Replacements in a nanobody modelled against a SpoU-type methyltransferase domain

The nanobody covers a surface made up of a helix face, neighboring strands and loops, and part of the C-terminal tail. This surface belongs to a SpoU-type tRNA/rRNA methyltransferase domain-containing protein from the PVC group of bacteria. All structures and effects described here come from computation, with no experimental measurement.

Target sequence: MRKLSHPELVARQQSRQKEPRLPFCVVLNNIRSLYNVGSIFRTADGAGVEKIWICGITGHPPDTQISKTALGAEKEVPWEYRRDAREVLRELKILGFQIVFLEQLAESTPYQDFHLSGPVCLVLGNEIAGVSEELVALCDKTLEIEMAGLKNSLNVGVAFGVVAFHLRHQLLGQRCAGNEKHKNDNVPRSPFAGFKP

Starting nanobody: EVQLQASGGGLVQAGGSLRLSCAASGSLSSKYALAWYRQSPGKERELVAKSIYEFTTYADSVKGRFTISNDAAKNTVDLQMNSLKPEDTAVYYCNALRILAGGTTGRIYDVWGQGTQVTVSS

This is the structural model for those sequences.
Amino acid sequence: MRKLSHPELVARQQSRQKEPRLPFCVVLNNIRSLYNVGSIFRTADGAGVEKIWICGITGHPPDTQISKTALGAEKEVPWEYRRDAREVLRELKILGFQIVFLEQLAESTPYQDFHLSGPVCLVLGNEIAGVSEELVALCDKTLEIEMAGLKNSLNVGVAFGVVAFHLRHQLLGQRCAGNEKHKNDNVPRSPFAGFKP
Amino acid sequence: EVQLQASGGGLVQAGGSLRLSCAASGSLSSKYALAWYRQSPGKERELVAKSIYEFTTYADSVKGRFTISNDAAKNTVDLQMNSLKPEDTAVYYCNALRILAGGTTGRIYDVWGQGTQVTVSS
Repeated sequence: MRKLSHPELVARQQSRQKEPRLPFCVVLNNIRSLYNVGSIFRTADGAGVEKIWICGITGHPPDTQISKTALGAEKEVPWEYRRDAREVLRELKILGFQIVFLEQLAESTPYQDFHLSGPVCLVLGNEIAGVSEELVALCDKTLEIEMAGLKNSLNVGVAFGVVAFHLRHQLLGQRCAGNEKHKNDNVPRSPFAGFKP
Repeated sequence: EVQLQASGGGLVQAGGSLRLSCAASGSLSSKYALAWYRQSPGKERELVAKSIYEFTTYADSVKGRFTISNDAAKNTVDLQMNSLKPEDTAVYYCNALRILAGGTTGRIYDVWGQGTQVTVSS
């Protein structure tokens, strides 16, 4: 068994970068920690997220604290700041996105039981307060990560990583099925092509 | 700037089929969610079918009978309508929609084609 060298990892990653990003966007609503914002950017890049919507009090690039954890991902993943997340969510619903919150609510479903019914927007909320009731009223599904130990929550960046790669797996599966249905169009549509902050 | 032209409407007996086509004069590439709506006299316009990415959505009243599809070579969005019912009688409109890029506020850019009449006789 052999650990890959840095040049070998770079070469493998370069072959993957030619794949289109997934019909998957993320809303960061009132994230307090710039460390978490940068971590989320890095994870989003790895998961193939197409766009990050930065909302409310959430800090955004350029910022040296974000760069410390994003490691360049903030230059690769498209993003846009919008003051009011509710307007973003309403626009995404009009486009046909399924709005999914990561939050421990009475109606939440364990994340592994989630199944796609459309392109997905994952909403992440404040590290302490979570997601407001006004935003939850706009959601189609709420997901939770079941906790078995003493602690009842995870850091938002960690929680995002768990759910984002689950959604990536499902979205990749749908892409194969969708391509079989679109005999004259093998490239997924993206409503965000060409946007830059 | 995109212009849309819907065509393929007409008179058909119940149980019949029609294929509607929506041709674009500009690029409909990856920037747009594409849809068909319909409107009966005195009623509000309702969604019939929507296509975004590899996903499609249908109104409950048309599921299993209608199919939305894209033809990238012809730059069209089509609606295949089978097992037509008198209730499907309406003016059918195609729609292309996207979010415009821009600062702290967003805008929906919303383009509609001219309608095409579908009449289903009993």

Residues are numbered sequentially along each chain, not by an antibody scheme. All replacements are in the nanobody, and each mutant is made from and compared with the parent, the best design up to that point.

(1) Ser30Met changes a CDR1 residue that grazes the target's tail, and Phe55Thr changes a CDR2 ring lying against target Pro23, Ser117, Gly118, Pro119 and Gln174. The model says the pair greatly weakens the interface. No reliable binding position emerges. Threonine probably covers too little of this patch, although the two effects cannot be separated.

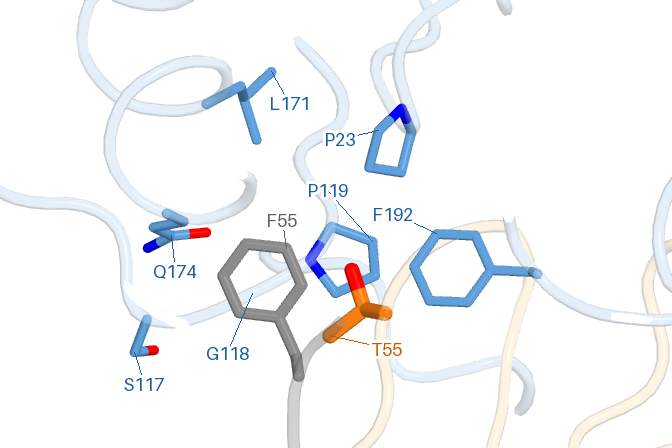
Phe55Thr beside target Pro23, Pro119 and Gln174, with the old side chain gray, the new one orange and target residues blue. Each close-up shows one of several predicted models, with close polar atoms joined by dashes; the text goes by what most predictions agree on, which may be fewer bonds.

(2) Tyr53Met replaces a CDR2 residue that contacts target Pro23, Phe97, Pro119 and the tail and hydrogen-bonds to target Glu50. Gly102Glu alters CDR3 at the edge of target Glu80. The predicted effect on binding is strongly unfavorable, and the mutant cannot be placed with confidence. Methionine lacks both ring and hydroxyl, while the new acid may repel Glu80.

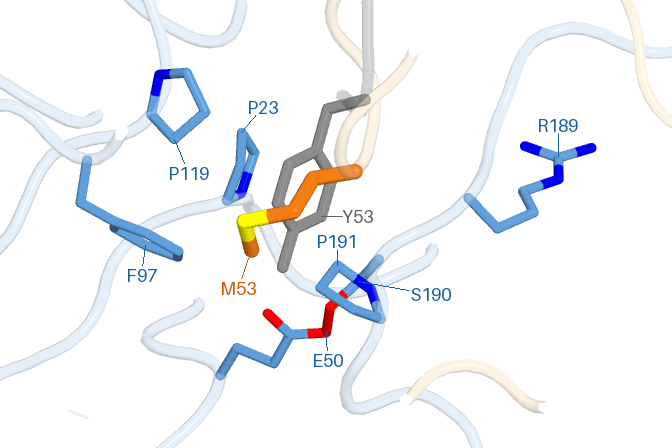
Tyr53Met among target Pro23, Glu50, Phe97 and Pro119.

(3) Ser30Asn and Gly102Arg change residues with only glancing contacts, at the target's tail and Glu80 respectively. The pair is expected to leave binding about unchanged. The nanobody shifts, Asn30 rests against target Arg189, and Arg102 brushes target Pro197. Nanobody Leu34, Ile99 and Thr104 each lose a contact, which may offset the gain.

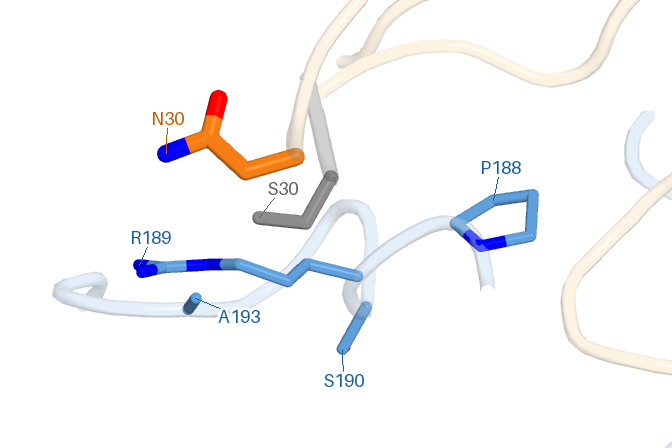
Ser30Asn near target Arg189 and Ser190.

(4) Phe55Val replaces the ring against target Pro23 and Pro119, while Gly103Asn changes a CDR3 residue that skims target Glu80 to Arg82. Against the parent, this mutant likely loses heavily on predicted binding. Its placement is uncertain. Valine is hydrophobic but may be too short for the patch, and Asn103 could also contribute.

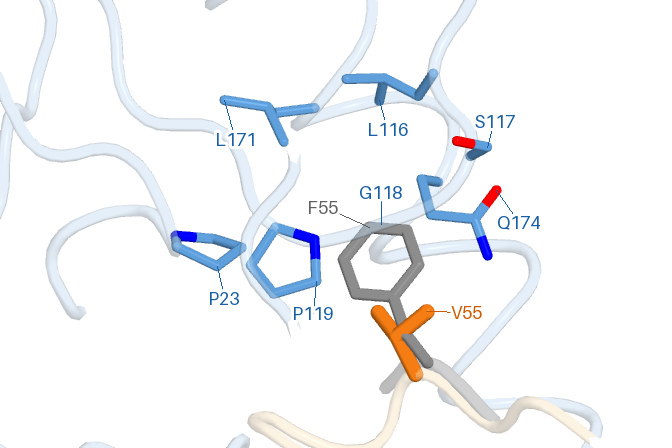
Phe55Val laid onto the parent's pose, near target Pro23, Pro119 and Gln174.

(5) Gly102Ser sits beside target Glu80, and Ile108Pro replaces a CDR3 side chain resting on Glu91 of the target helix. The model says the interface remains about as strong. In a shifted pose, Ser102 grazes target Lys51 and Glu80, while Pro108 makes no lasting contact and some tail contacts disappear. Compensation may come from nanobody Leu100 meeting target Glu50 and Lys51, and from a Gly103 backbone hydrogen bond to Glu80.

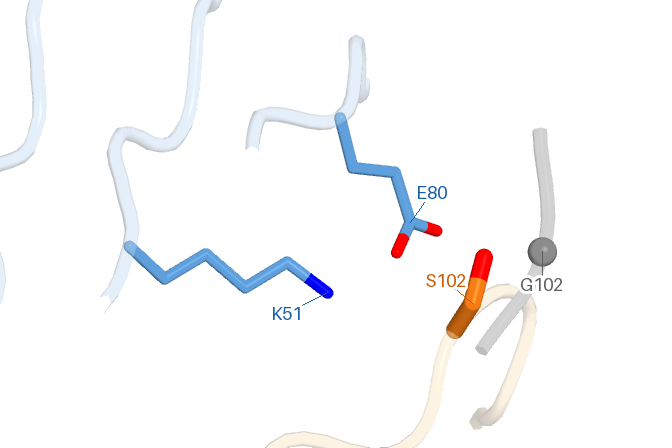
Gly102Ser near target Lys51 and Glu80, with the parent laid onto the new pose.

(6) Lys31Arg changes a CDR1 residue that brushes target Ser190 and Pro191, and Tyr53Gly removes the side chain bonded to target Glu50. The computed effect on binding is sharply unfavorable, with no dependable pose. Losing the well-connected tyrosine seems a likelier cause than exchanging one peripheral basic residue for another.

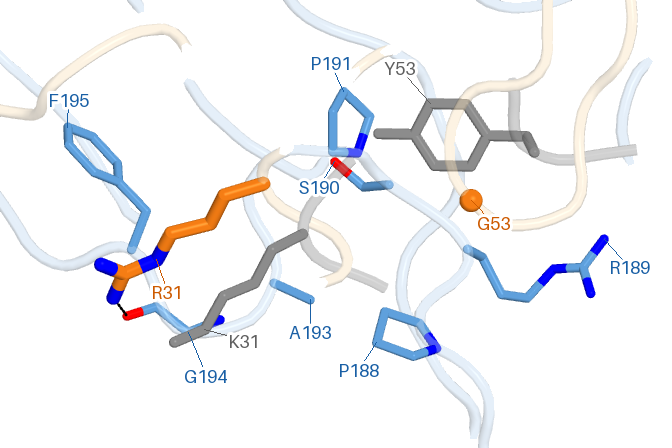
Tyr53Gly and Lys31Arg beside target Arg189, Ser190 and Pro191.

(7) Glu54Leu replaces a CDR2 residue lying against target Arg175, and Gly102Asp again changes the position near target Glu80. Together they are expected to weaken binding greatly. The model settles on no clear arrangement. Both acids tried at 102 occur in much poorer mutants, unlike arginine and serine, which suggests charge repulsion without clearing Leu54.

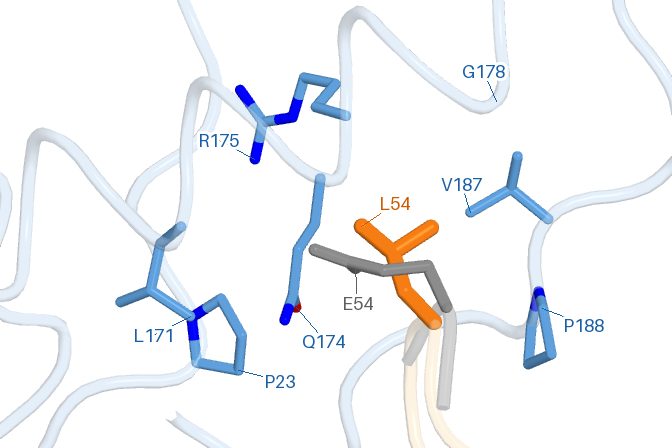
Glu54Leu near target Gln174 and Arg175.

(8) Ser30Asn, beside the target's tail, is now combined with Phe55Tyr, at the ring contacting the target's Ser117 to Pro119 loop. The mutant likely trails the parent by a wide margin in predicted binding. It has no trustworthy pose. Because mutant 3 tolerates Asn30, suspicion falls on the tyrosine, whose hydroxyl may not fit this site.

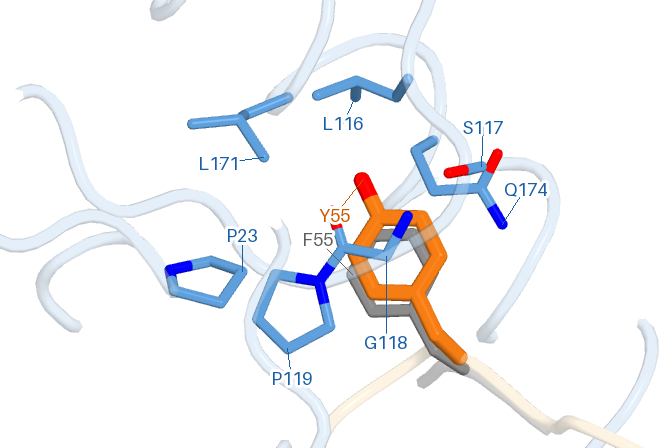
Phe55Tyr laid onto the parent's pose, near target Ser117, Gly118 and Pro119.

(9) Ile52Leu changes a CDR2 residue against target Leu95, Phe97 and Pro119, and Ile108Leu changes the contact with target Glu91. The model says the pair strengthens the interface. Both leucines keep those partners, with Leu52 adding target Gly96 and Pro191 and Leu108 adding target Ile94. Nanobody Phe55 also reaches target Leu171, while Thr104 leaves target Tyr81. Moving the side-chain branch outward may improve the hydrophobic fit. This mutant becomes the parent.

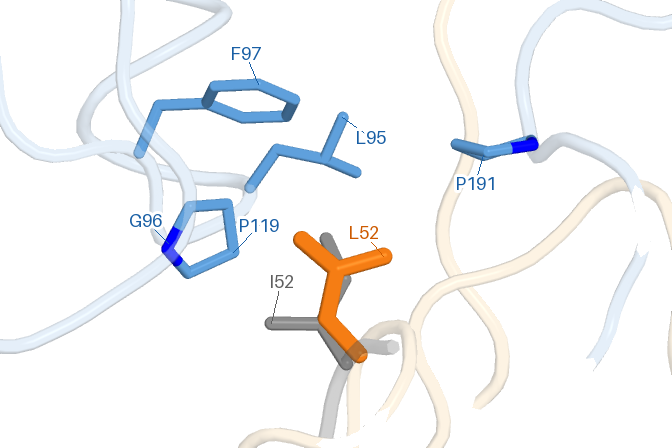
Ile52Leu among target Leu95, Gly96, Phe97, Pro119 and Pro191.

(10) Leu97Tyr and Ala101Pro alter CDR3 residues that touch target Ile94 and Leu95, and target Phe195, respectively. The predicted effect on binding is highly unfavorable. Pro101 retains Phe195, but Tyr97 loses Ile94 and nanobody Leu108 loses target Glu91, despite new tail contacts elsewhere. A bulkier ring or a stiffer loop may disturb the fit along the helix.

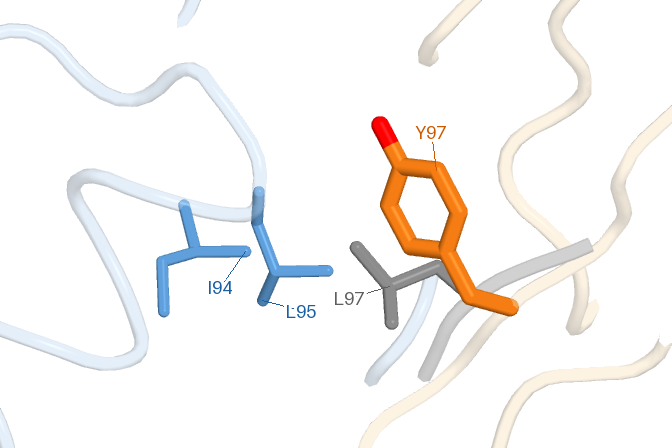
Leu97Tyr against target Ile94 and Leu95.

(11) Ser29Asn changes a CDR1 residue without a persistent contact, and Phe55Gln replaces the ring whose partners now include target Leu171. The pair is expected to weaken binding severely. No convincing complex forms in the model. A flexible, polar side chain is probably a poor substitute for the flat nonpolar ring.

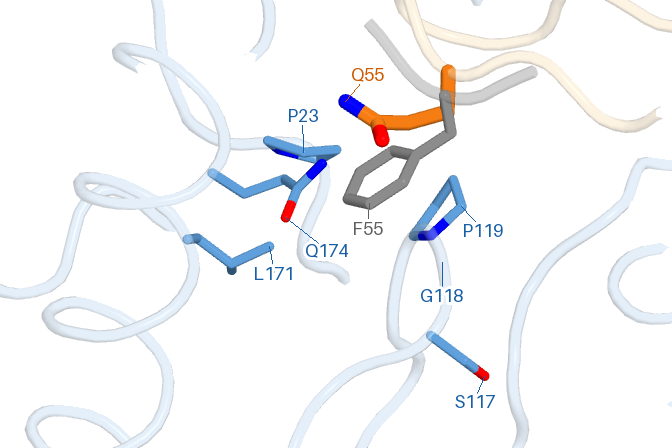
Phe55Gln laid onto the parent's pose, near target Pro23, Pro119 and Leu171.

(12) Glu54Phe replaces a residue that in this parent forms a salt bridge with target Arg175, and Ala101Ser changes the contact with target Phe195. Against the parent, this mutant likely wins on predicted binding. Phe54 lies against target Pro23, Gln174 and Arg175, while Ser101 lightly meets target Lys51 and Glu80. The ring's broader contact may outweigh the lost charge pair, although neither replacement is tested alone. Both are carried forward.

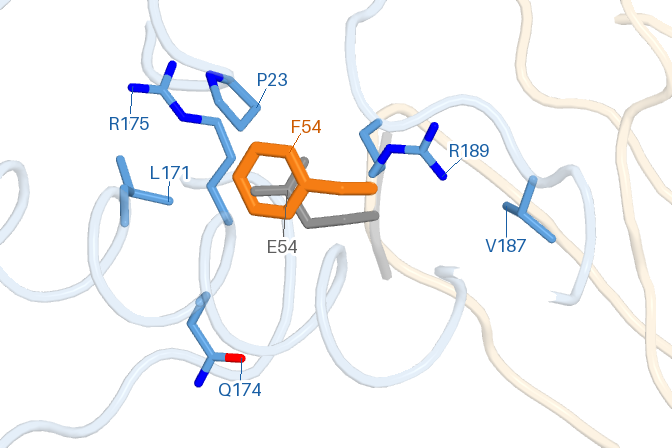
Glu54Phe beside target Pro23, Gln174 and Arg175.

(13) Ala33Asn changes a CDR1 contact with target Leu95, and Leu108His changes the residue against target Glu91 and Ile94. The model says the interface becomes much weaker. Asn33 only grazes target Pro191, His108 retains just faint contacts, and nanobody Ile99 loses target Glu91 and Leu92. Polar groups probably suit this helix face poorly. Since mutant 5 tolerates losing the contact at 108, that loss may not be the whole explanation.

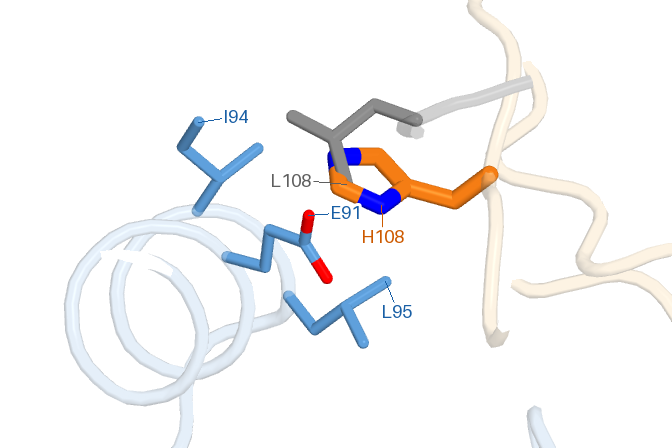
Leu108His near target Glu91, Ile94 and Leu95.

(14) Gly103Ser and Arg107Gly change CDR3 residues that lightly touch target Glu80 and Glu91, respectively. The computed effect on binding is favorable. Ser103 has no stable partner, whereas the Gly107 backbone hydrogen-bonds to Glu91. Glycine may let the loop approach the helix more closely, though the serine could also shape the loop. This mutant becomes the parent.

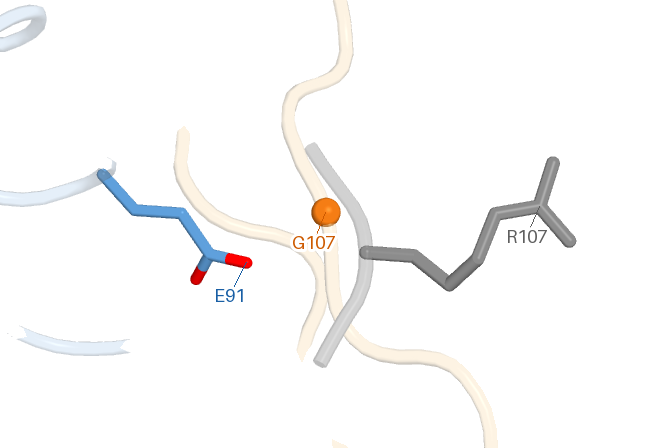
Arg107Gly beside target Glu91.

(15) Leu34Gln changes a CDR1 residue that now lacks a regular contact, and Ile99Phe enlarges a CDR3 residue against target Trp53, Glu91, Leu92 and Leu95. The pair is expected to weaken binding. Gln34 reaches target Arg189, and Phe99 adds target Phe192, Phe195 and a backbone hydrogen bond to Pro191. However, the pose shifts: nanobody Ala33 and Leu52 leave target Leu95, and nanobody Leu97 leaves target Ile94. Tail contacts apparently do not repay these losses on the helix.

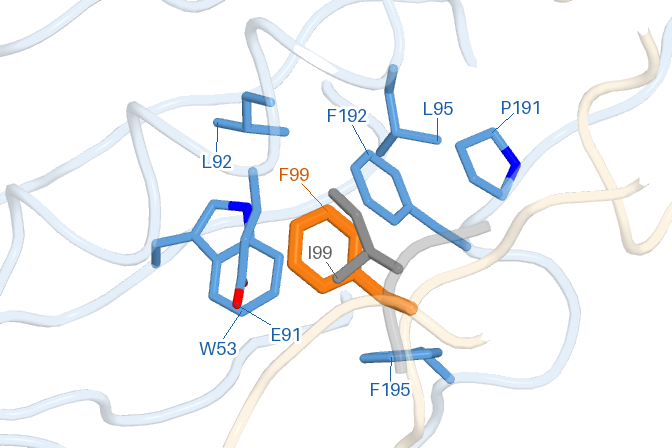
Ile99Phe among target Trp53, Leu92, Leu95, Phe192 and Phe195.

(16) Phe54Lys and Phe55Asn replace the adjacent rings that span target Pro23, Leu116 to Pro119, Leu171, Gln174 and Arg175. The mutant likely falls far behind the parent in predicted binding. The nanobody moves, Lys54 finds no consistent partner, and Asn55 keeps only Pro119. Much of the nonpolar contact is gone, and the lysine may also be repelled by Arg175.

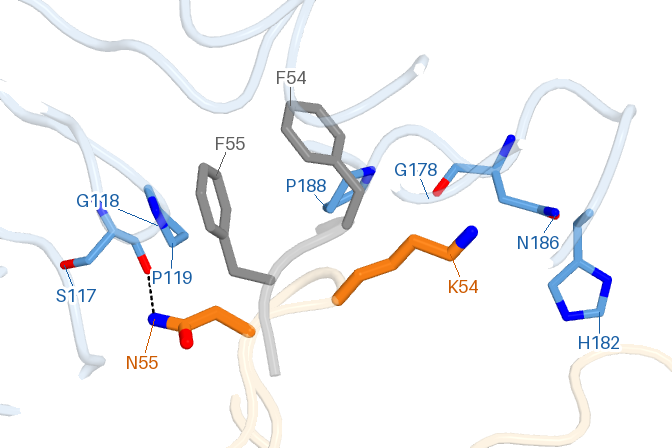
Phe54Lys and Phe55Asn near target Ser117, Gly118 and Pro119.

(17) Ala33Ile enlarges the residue against target Leu95, and Gly107Arg restores arginine where the backbone bonds to target Glu91. The model says the pair greatly weakens the interface. Ile33 keeps Leu95 and adds target Pro191, but Arg107 loses the hydrogen bond. The pose shifts and gains tail contacts, while nanobody Leu52 loses target Leu95 and Phe97, and nanobody Leu97 loses target Ile94. Added bulk at either position may displace the loops.

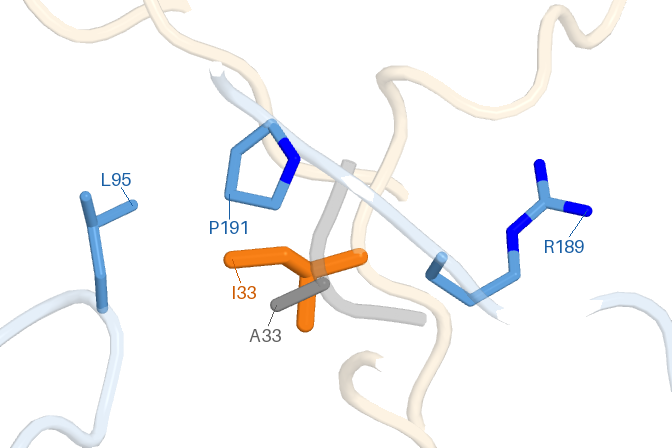
Ala33Ile near target Leu95, Arg189 and Pro191.

The best design overall is mutant 14, which carries Ile52Leu, Glu54Phe, Ala101Ser, Gly103Ser, Arg107Gly and Ile108Leu. Its interface is modelled with confidence, and its predicted binding is far better than that of the starting nanobody.

Final nanobody: EVQLQASGGGLVQAGGSLRLSCAASGSLSSKYALAWYRQSPGKERELVAKSLYFFTTYADSVKGRFTISNDAAKNTVDLQMNSLKPEDTAVYYCNALRILSGSTTGGLYDVWGQGTQVTVSS

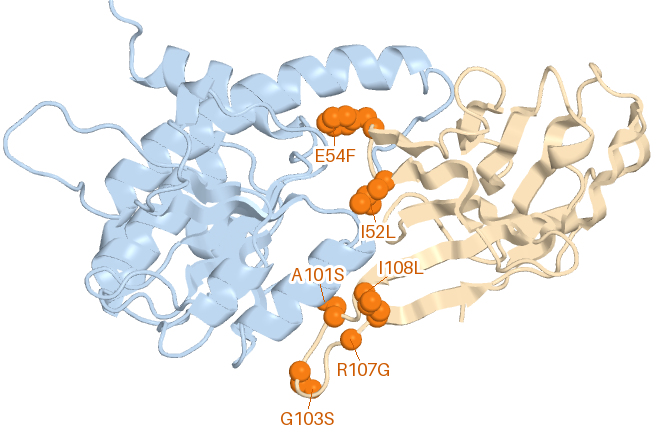
The final complex, with the target pale blue, the nanobody pale orange and side chains that differ from the start as orange spheres.

Because the replacements come in pairs, preferences at single positions remain inferences. The predictions favor an aromatic CDR2 over the target patch around Pro23 and Pro119. Nanobody Tyr53 supplies a ring and a hydrogen bond to target Glu50, Phe54 extends to target Arg175, and Phe55 covers the target's Leu116 to Pro119 loop. Every mutant that replaces Tyr53 or Phe55 fares much worse, even with tyrosine at 55.

Along the target helix from Glu91 to Leu95, the predictions favor aliphatic side chains: leucine at nanobody positions 52, 97 and 108, isoleucine at 99 and a small alanine at 33. Hydrogen bonds complete the modelled interface, from nanobody Lys50 to the backbone of target Ile94 and Leu95, from the Gly107 backbone to target Glu91, and from nanobody residues 100 to 102 to target Glu80 and Arg82. The predictions argue against acids at nanobody position 102, polar or bulkier groups facing the helix, and trading helix contacts for contacts with the target's tail.